Biochemist: The target is a bacterial phosphoenolpyruvate--glycerone phosphotransferase, possibly a single domain of it: MAFVGIVLISHSSHIAEGTKELIRQVMKEVPIETAGGTDEGEIGTSIEKINAAIEQANQGEGVLLFYDIGSAKMNAEMAIEITGRDDLKLIEAPIVEGSYVAAVEAGMEKNLDEVYQSVTRSFGKKQ

The starting minibinder is: NKERRERKRRLEELEEERKEYFEKKIEEKEEELEDEEGEEELEEEIRKLRFAMEFMDVIFALVD

The two are predicted to dock like this:
């Protein structure tokens, strides 16, 4: 069975890996890949790590991307543009809470648009 | 106010959907325990599913 994949982008590799560990308590089959820290392991992000995570998370059902702060969004947008794919969505939701919900929705066998809409509906709306 | 009430209604529908998903998964694991020797692994999986339901409740209590 193929699931919507999840990529966790963070300036800290520990934030990304810890978030994955939390989700893995209950979502063992949903693909979750991390892109945390620079290539040298410092605080920051790496477009190359993001691209690798996208490829590893993809099972043919699309990939949702989460990021922690600021420039991680810009790097995620650039990575998406570089791939030229149309089955990638960057989500404006808190990386921990949002990705946990997204993983649950993906495990419920929802497709990319369904998971995206569900998480966006849950977190994205501003009054 | 109409938009806020609609958003709240849609969020409640999603919450119910997720709750039903986890309740169904728990039922399946409980049936497995009845058909097999009581395994610590299955009991632990049930505990993790119940934790996930509580965690989801906390997440959505904070979104308001």
């Amino acid at each position: 069975m193929a699931f919507v994949g999840i990529v966790l982008i963070s300036h800290s590799s520990h934030i990304a890996e810890g978030t994955k560990e939390l989700i893995r308590q209950v979502m063992k089959e949903v693909p979750i890949e991390t892109a945390g820290g620079t290539d040298e392991g410092e605080i920051g992000t790496s477009i190359e790590k993001i691209n690798a995570a996208i490829e590893q998370a993809n099972q043919g059902e699309g990939v949702l991307l989460f990021y922690d702060i600021g420039s991680a969004k810009m790097n995620a947008e650039m990575a998406i543009e570089i791939t030229g794919r149309d089955d990638l969505k960057l989500i404006e939701a808190p990386i921990v809470e949002g990705s946990y919900v997204a993983a649950v929705e993906a495990g419920m066998e929802k497709n990319l648009d369904e998971v995206y809409q569900s998480v966006t509906r849950s977190f994205g709306k501003k009054q | 106010n109409k938009e806020r009430r609609e958003r709240k209604r849609r969020l409640e529908e999603l919450e119910e959907e997720r709750k039903e998903y986890f309740e169904k998964k728990i039922e399946e694991k409980e049936e497995e325990l009845e058909d097999e020797e009581g395994e610590e692994e299955l009991e632990e999986e049930i505990r993790k599913l119940r934790f996930a339901m509580e965690f989801m409740d906390v997440i959505f209590a904070l979104v308001d």

Where is the site?

Structural biologist: Mostly on target helices. It includes Leu22, Val26, Tyr100, Val101, Val104, Met108 and Phe123, along with polar Glu105, Ser118 and Ser122. All structures and outcomes here come from computation rather than experiment.

Biochemist: What does Leu11Tyr do in the binder's first helix?

Structural biologist: The starting design can't be placed reliably on the target, so Leu11's partners are unknown. The calculation is indifferent to the edit. Placement stays uncertain, and the start remains the reference, the best design so far, on which each step builds.

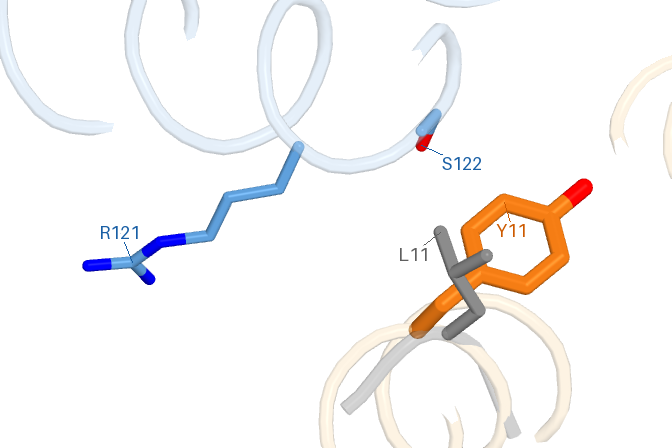
Leu11Tyr near target Arg121 and Ser122, with the old side chain gray, the new one orange and target residues blue. Each close-up shows one of several predicted models, with close polar atoms joined by dashes; the description keeps to bonds found in a majority of the models.

Biochemist: And Phe22Arg with Ile59Asn, one in each helix?

Structural biologist: Neither old residue has assignable contacts. The pair is disfavored and dropped, with no dependable pose to explain why.

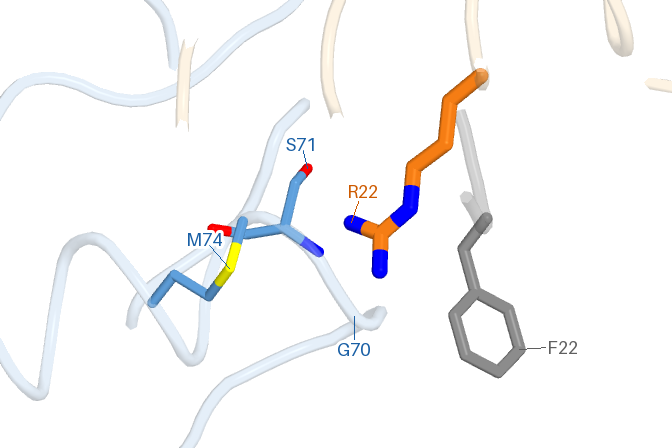
Phe22Arg near target Gly70, Ser71 and Met74, with the old binder laid onto the new pose.

Biochemist: What about Lys48Asn with Ala52Gly, in the second helix?

Structural biologist: Again the old contacts are unknown. Predicted affinity rises, making this the reference. The binder now settles with Asn48 against target Gln25 and Gly52 grazing target Val26 and Tyr100. Smaller residues may let the helix approach, though neither edit can be credited alone.

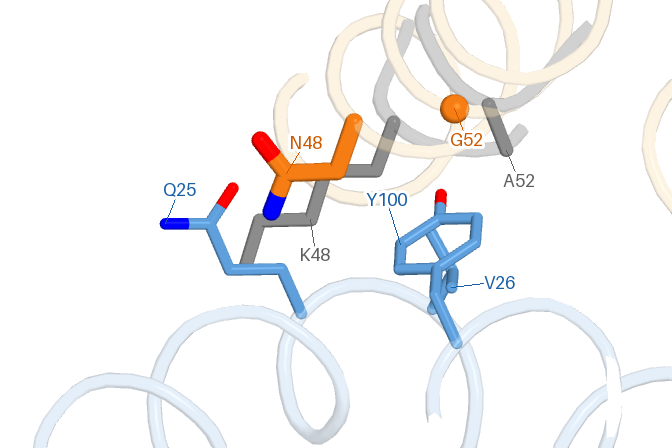
Lys48Asn and Ala52Gly with target Gln25, Val26 and Tyr100.

Biochemist: Phe55Leu, a turn along?

Structural biologist: Phe55 lies against target Leu22 and Tyr100. The calculation favors the edit, and it is kept. Leu55 holds only Tyr100, while binder Phe51 gains target Leu22 and Val26, and binder Met56 gains target Val104. Despite losses elsewhere, less bulk may seat the helix better.

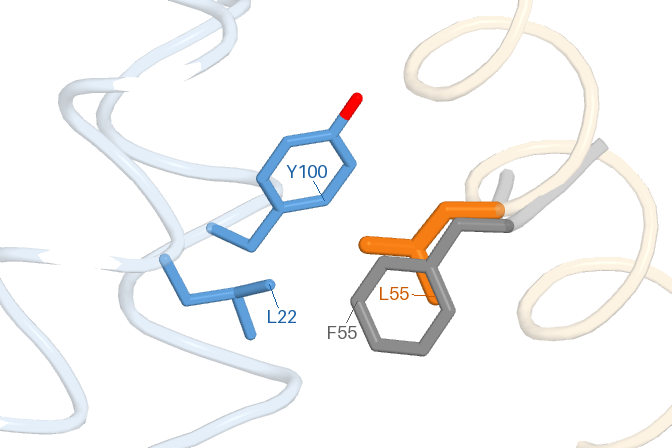
Phe55Leu with target Leu22 and Tyr100.

Biochemist: Arg10Trp, in the first helix?

Structural biologist: Arg10 touches the like-charged target Arg121. Predicted affinity holds level, so arginine stays. Tryptophan meets target Gln117, Ser118 and Arg121, but binder Arg18 loses its hydrogen bond to target Ser122, perhaps cancelling any relief from repulsion.

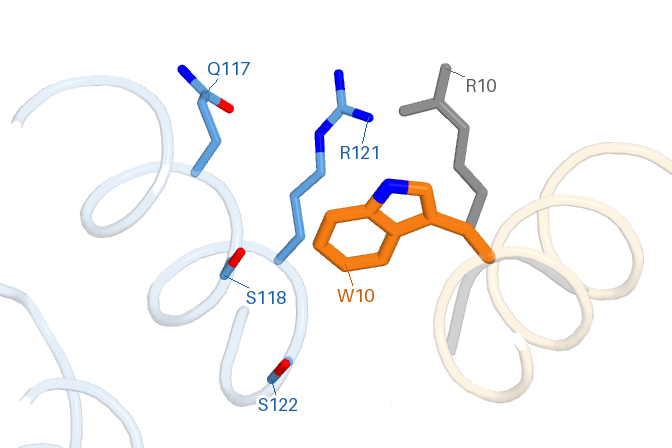
Arg10Trp with target Gln117, Ser118, Arg121 and Ser122.

Biochemist: Met53Ile, in the second?

Structural biologist: Met53 only brushes target Tyr100. The result is about even, and the reference stands. Isoleucine finds no lasting partner, suggesting a peripheral position.

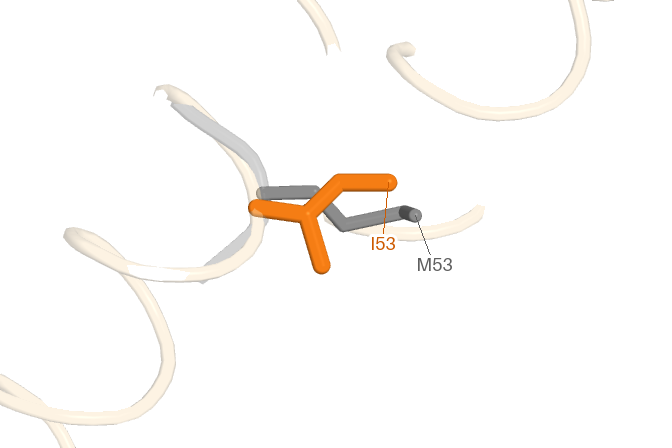
Met53Ile, with no target residue close enough to draw.

Biochemist: How does Glu17Tyr fare?

Structural biologist: From the first helix, Glu17 touches target Met108 and forms a salt bridge with target Lys110, though near the target's negative Glu105. Predicted affinity falls sharply, so glutamate stays. The variant has no reliable placement; the salt bridge plausibly outweighs the repulsion.

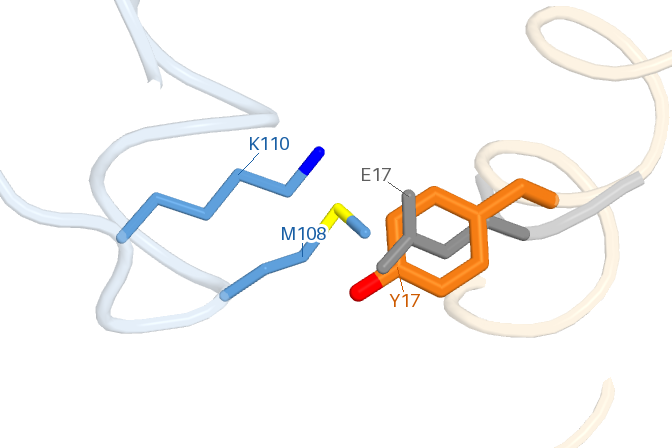
Glu17Tyr with target Met108 and Lys110.

Biochemist: Leu14Phe together with Leu49Met?

Structural biologist: Leu14, in the first helix, touches target Ser118; Leu49, in the second, grazes target Val26. This step is disfavored and discarded. Both keep their partners, methionine more closely, but binder Arg18 loses its bond to target Ser122, and binder Ile59 loses target Val101. Those shifts may be the cost, from either edit or both.

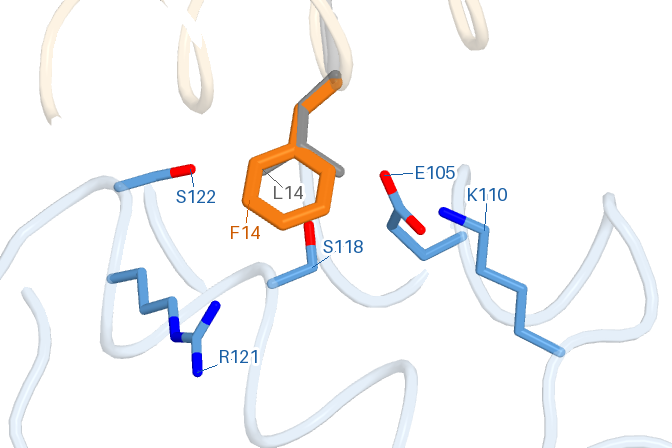
Leu14Phe with target Glu105, Lys110, Ser118, Arg121 and Ser122.

Biochemist: What happens with Ile59Val?

Structural biologist: Ile59 nestles among target Glu97, Tyr100, Val101 and Phe123. Predicted affinity falls, and isoleucine stays. Valine reaches only Glu97 and Phe123, apparently too short to fill this largely hydrophobic patch.

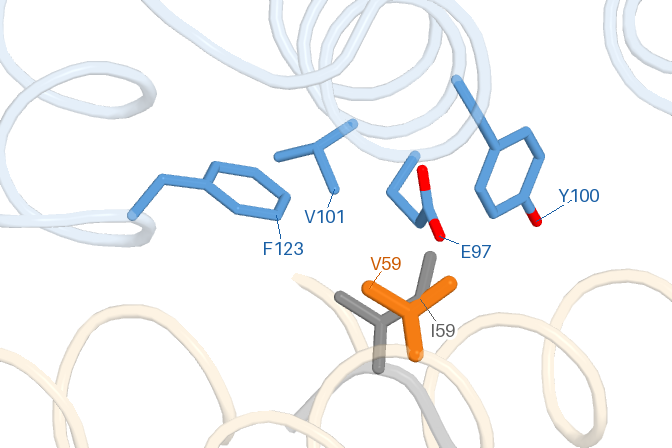
Ile59Val with target Glu97, Tyr100, Val101 and Phe123.

Biochemist: And Phe22Leu?

Structural biologist: Binder Phe22 rests on target Val26 and Val104. Leucine is favored and joins the reference. It only skims target Val26, Met27 and Tyr100, but binder Arg18 gains contact with target Val101 and Glu105, and binder Tyr21 hydrogen-bonds to the target's Gly107 backbone. Removing the ring may let these neighbors settle closer, although binder Leu14 and Phe51 give up some contact.

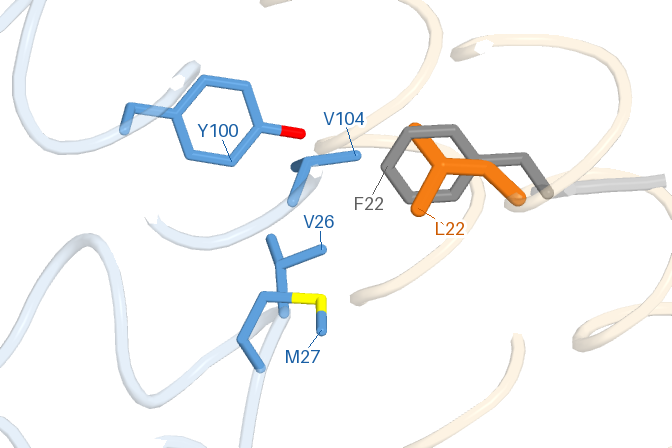
Phe22Leu with target Val26, Met27, Tyr100 and Val104.

Biochemist: Tyr21Leu with Gly52Lys?

Structural biologist: Besides bonding to Gly107, Tyr21 covers target Met27, Val104 and Met108. Gly52's backbone hydrogen-bonds to target Tyr100. The calculation strongly disfavors the pair, and neither is kept. No trustworthy pose remains. Leucine lacks the ring and hydroxyl, and lysine may crowd Tyr100; either could be responsible.

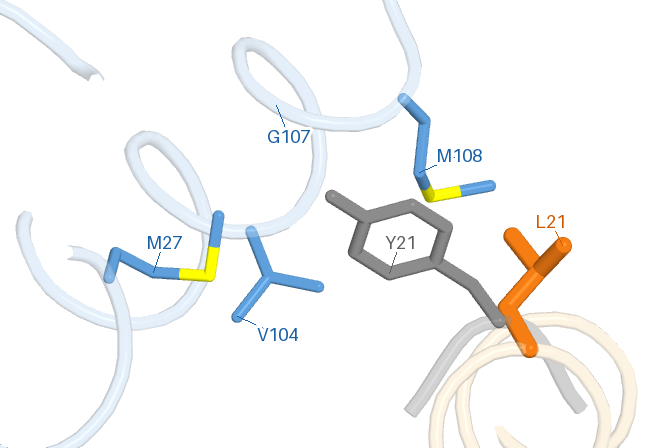
Tyr21Leu laid onto the earlier design's pose, with target Met27, Val104, Gly107 and Met108.

Biochemist: What about Arg18Lys, in the first helix?

Structural biologist: Arg18 lies along target Val101 and Val104, forms a salt bridge with target Glu105, and hydrogen-bonds to target Ser118 and Ser122. Predicted affinity falls steeply, so arginine stays. Lysine preserves the packing and salt bridge but neither serine bond, suggesting that charge can't replace arginine's branched set of hydrogen-bond donors.

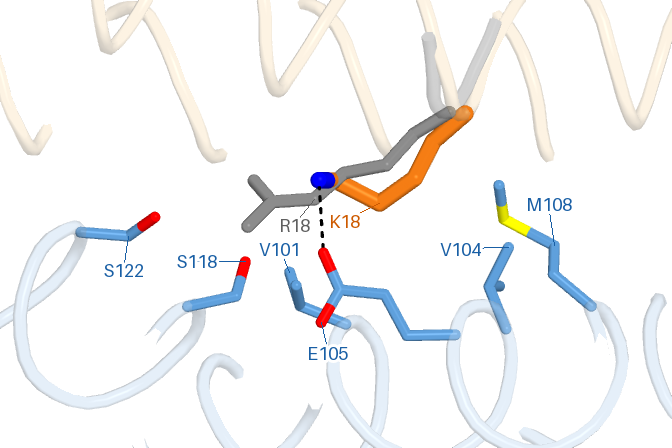
Arg18Lys with target Val101, Val104, Glu105, Ser118 and Ser122.

Biochemist: Ile59Phe?

Structural biologist: Ile59 still contacts target Glu97, Tyr100, Val101 and Phe123. The edit is heavily disfavored and dropped. Phenylalanine misses Val101 while keeping the rest, so a flat ring probably fits this space poorly.

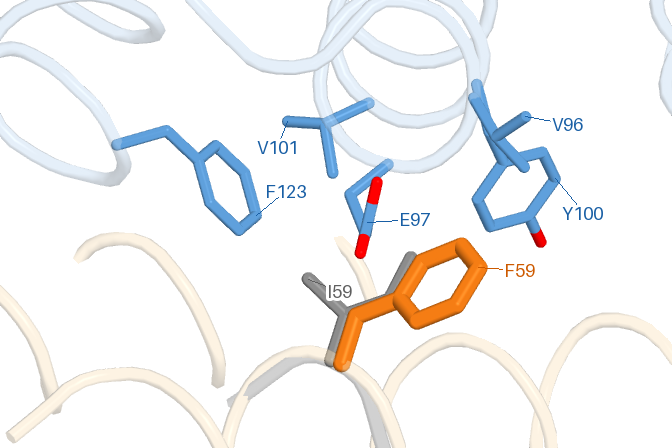
Ile59Phe with target Val96, Glu97, Tyr100, Val101 and Phe123.

Biochemist: Met56Leu, a turn earlier?

Structural biologist: Met56 spans target Tyr100, Val101 and Val104. Predicted affinity hardly moves, and the reference is unchanged. Leucine retains only Tyr100; the contacts don't explain why that loss is tolerated.

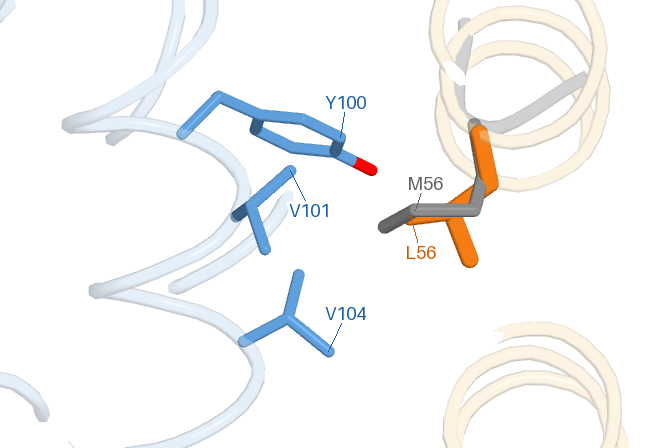
Met56Leu with target Tyr100, Val101 and Val104.

Biochemist: What does Arg18Thr do?

Structural biologist: Arg18 links the target's valines, Glu105 and serines as before. The calculation strongly disfavors threonine, which is set aside. It touches only target Val104, presumably too short to reach the polar partners.

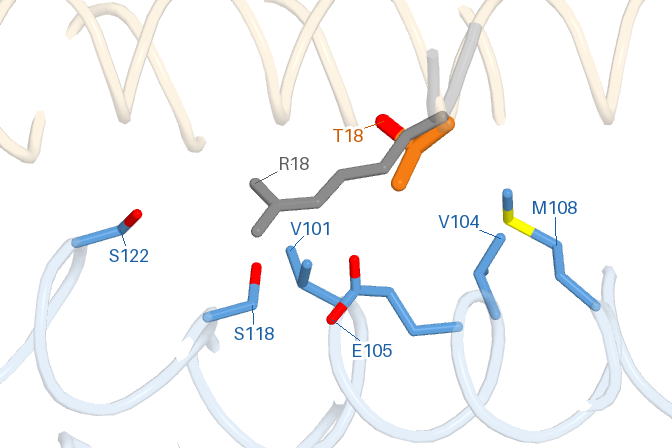
Arg18Thr with target Val101, Val104, Glu105, Ser118 and Ser122.

Biochemist: Asp64Met, at the binder's tail?

Structural biologist: Asp64 has no persistent target partner. Predicted affinity rises, and the edit is carried forward. Methionine has none either, so the contacts leave this gain unexplained.

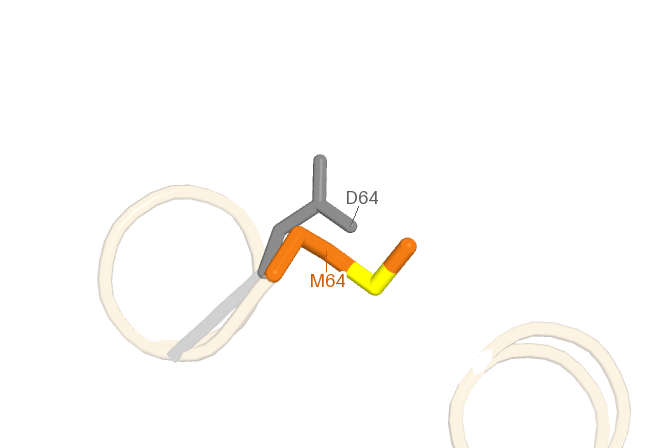
Asp64Met, with no target residue near enough to show.

Biochemist: Lys8Arg, early in the first helix?

Structural biologist: Lys8 makes no lasting contact with the target. The calculation shows no real preference, so lysine stays. Arginine is equally unengaged and carries the same charge, which probably explains the tie.

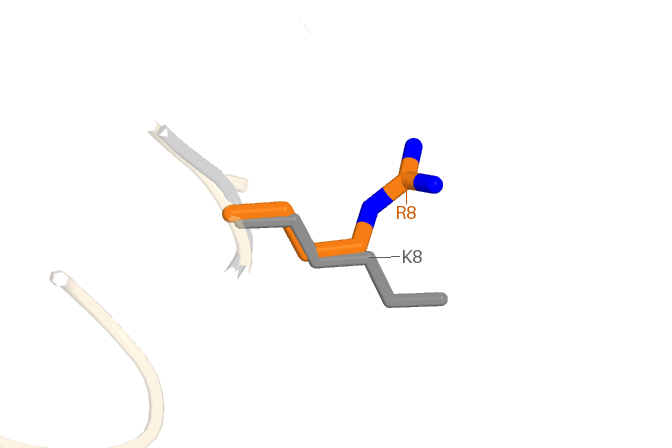
Lys8Arg, with no target residue within drawing range.

Biochemist: And Arg18Pro?

Structural biologist: Arg18 still has its valine contacts, salt bridge and serine bonds. Predicted affinity falls a long way, leaving the reference intact. The variant can't be placed with confidence; proline offers none of those polar bonds and may also distort the helix.

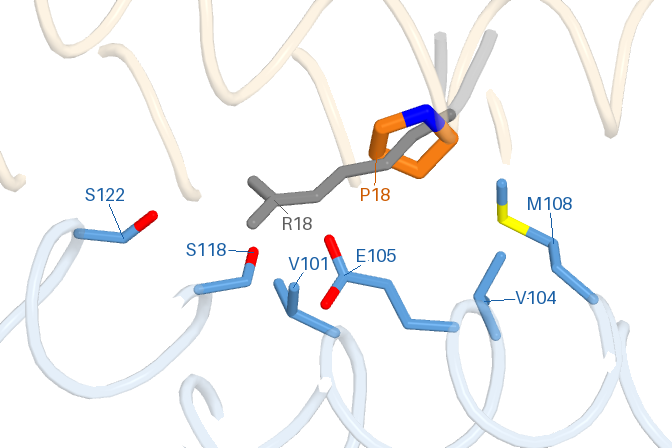
Arg18Pro with target Val101, Val104, Glu105, Ser118 and Ser122.

Biochemist: Which design comes out best?

Structural biologist: The one carrying Phe22Leu, Lys48Asn, Ala52Gly, Phe55Leu and Asp64Met. It is favored far above the start, with a confidently predicted interface: NKERRERKRRLEELEEERKEYLEKKIEEKEEELEDEEGEEELEEEIRNLRFGMELMDVIFALVM

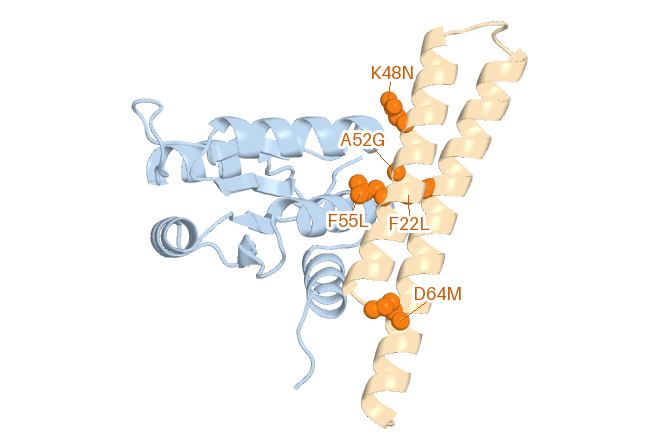
The final complex, with the target pale blue, the binder pale orange and side chains that differ from the start as orange spheres.

Biochemist: So what does this target want from a binder?

Structural biologist: On the first helix, the predictions favor arginine at 18, joining target Glu105, Ser118 and Ser122, and glutamate at 17, facing target Lys110. Tyrosine at 21 appears to supply both hydrophobic cover and a bond to the target backbone, though no edit isolates it.

On the second helix, they favor isoleucine at 59, between target Tyr100, Val101 and Phe123, and the pairing of asparagine at 48 with glycine at 52. Position 56 accepts methionine or leucine. At binder positions 22 and 55, leucine is preferred to phenylalanine, perhaps because it leaves room for neighbors to engage.

The predictions argue against replacing binder Arg18, even with lysine, trading Glu17 for tyrosine, shrinking or enlarging Ile59, and combining leucine at 21 with lysine at 52.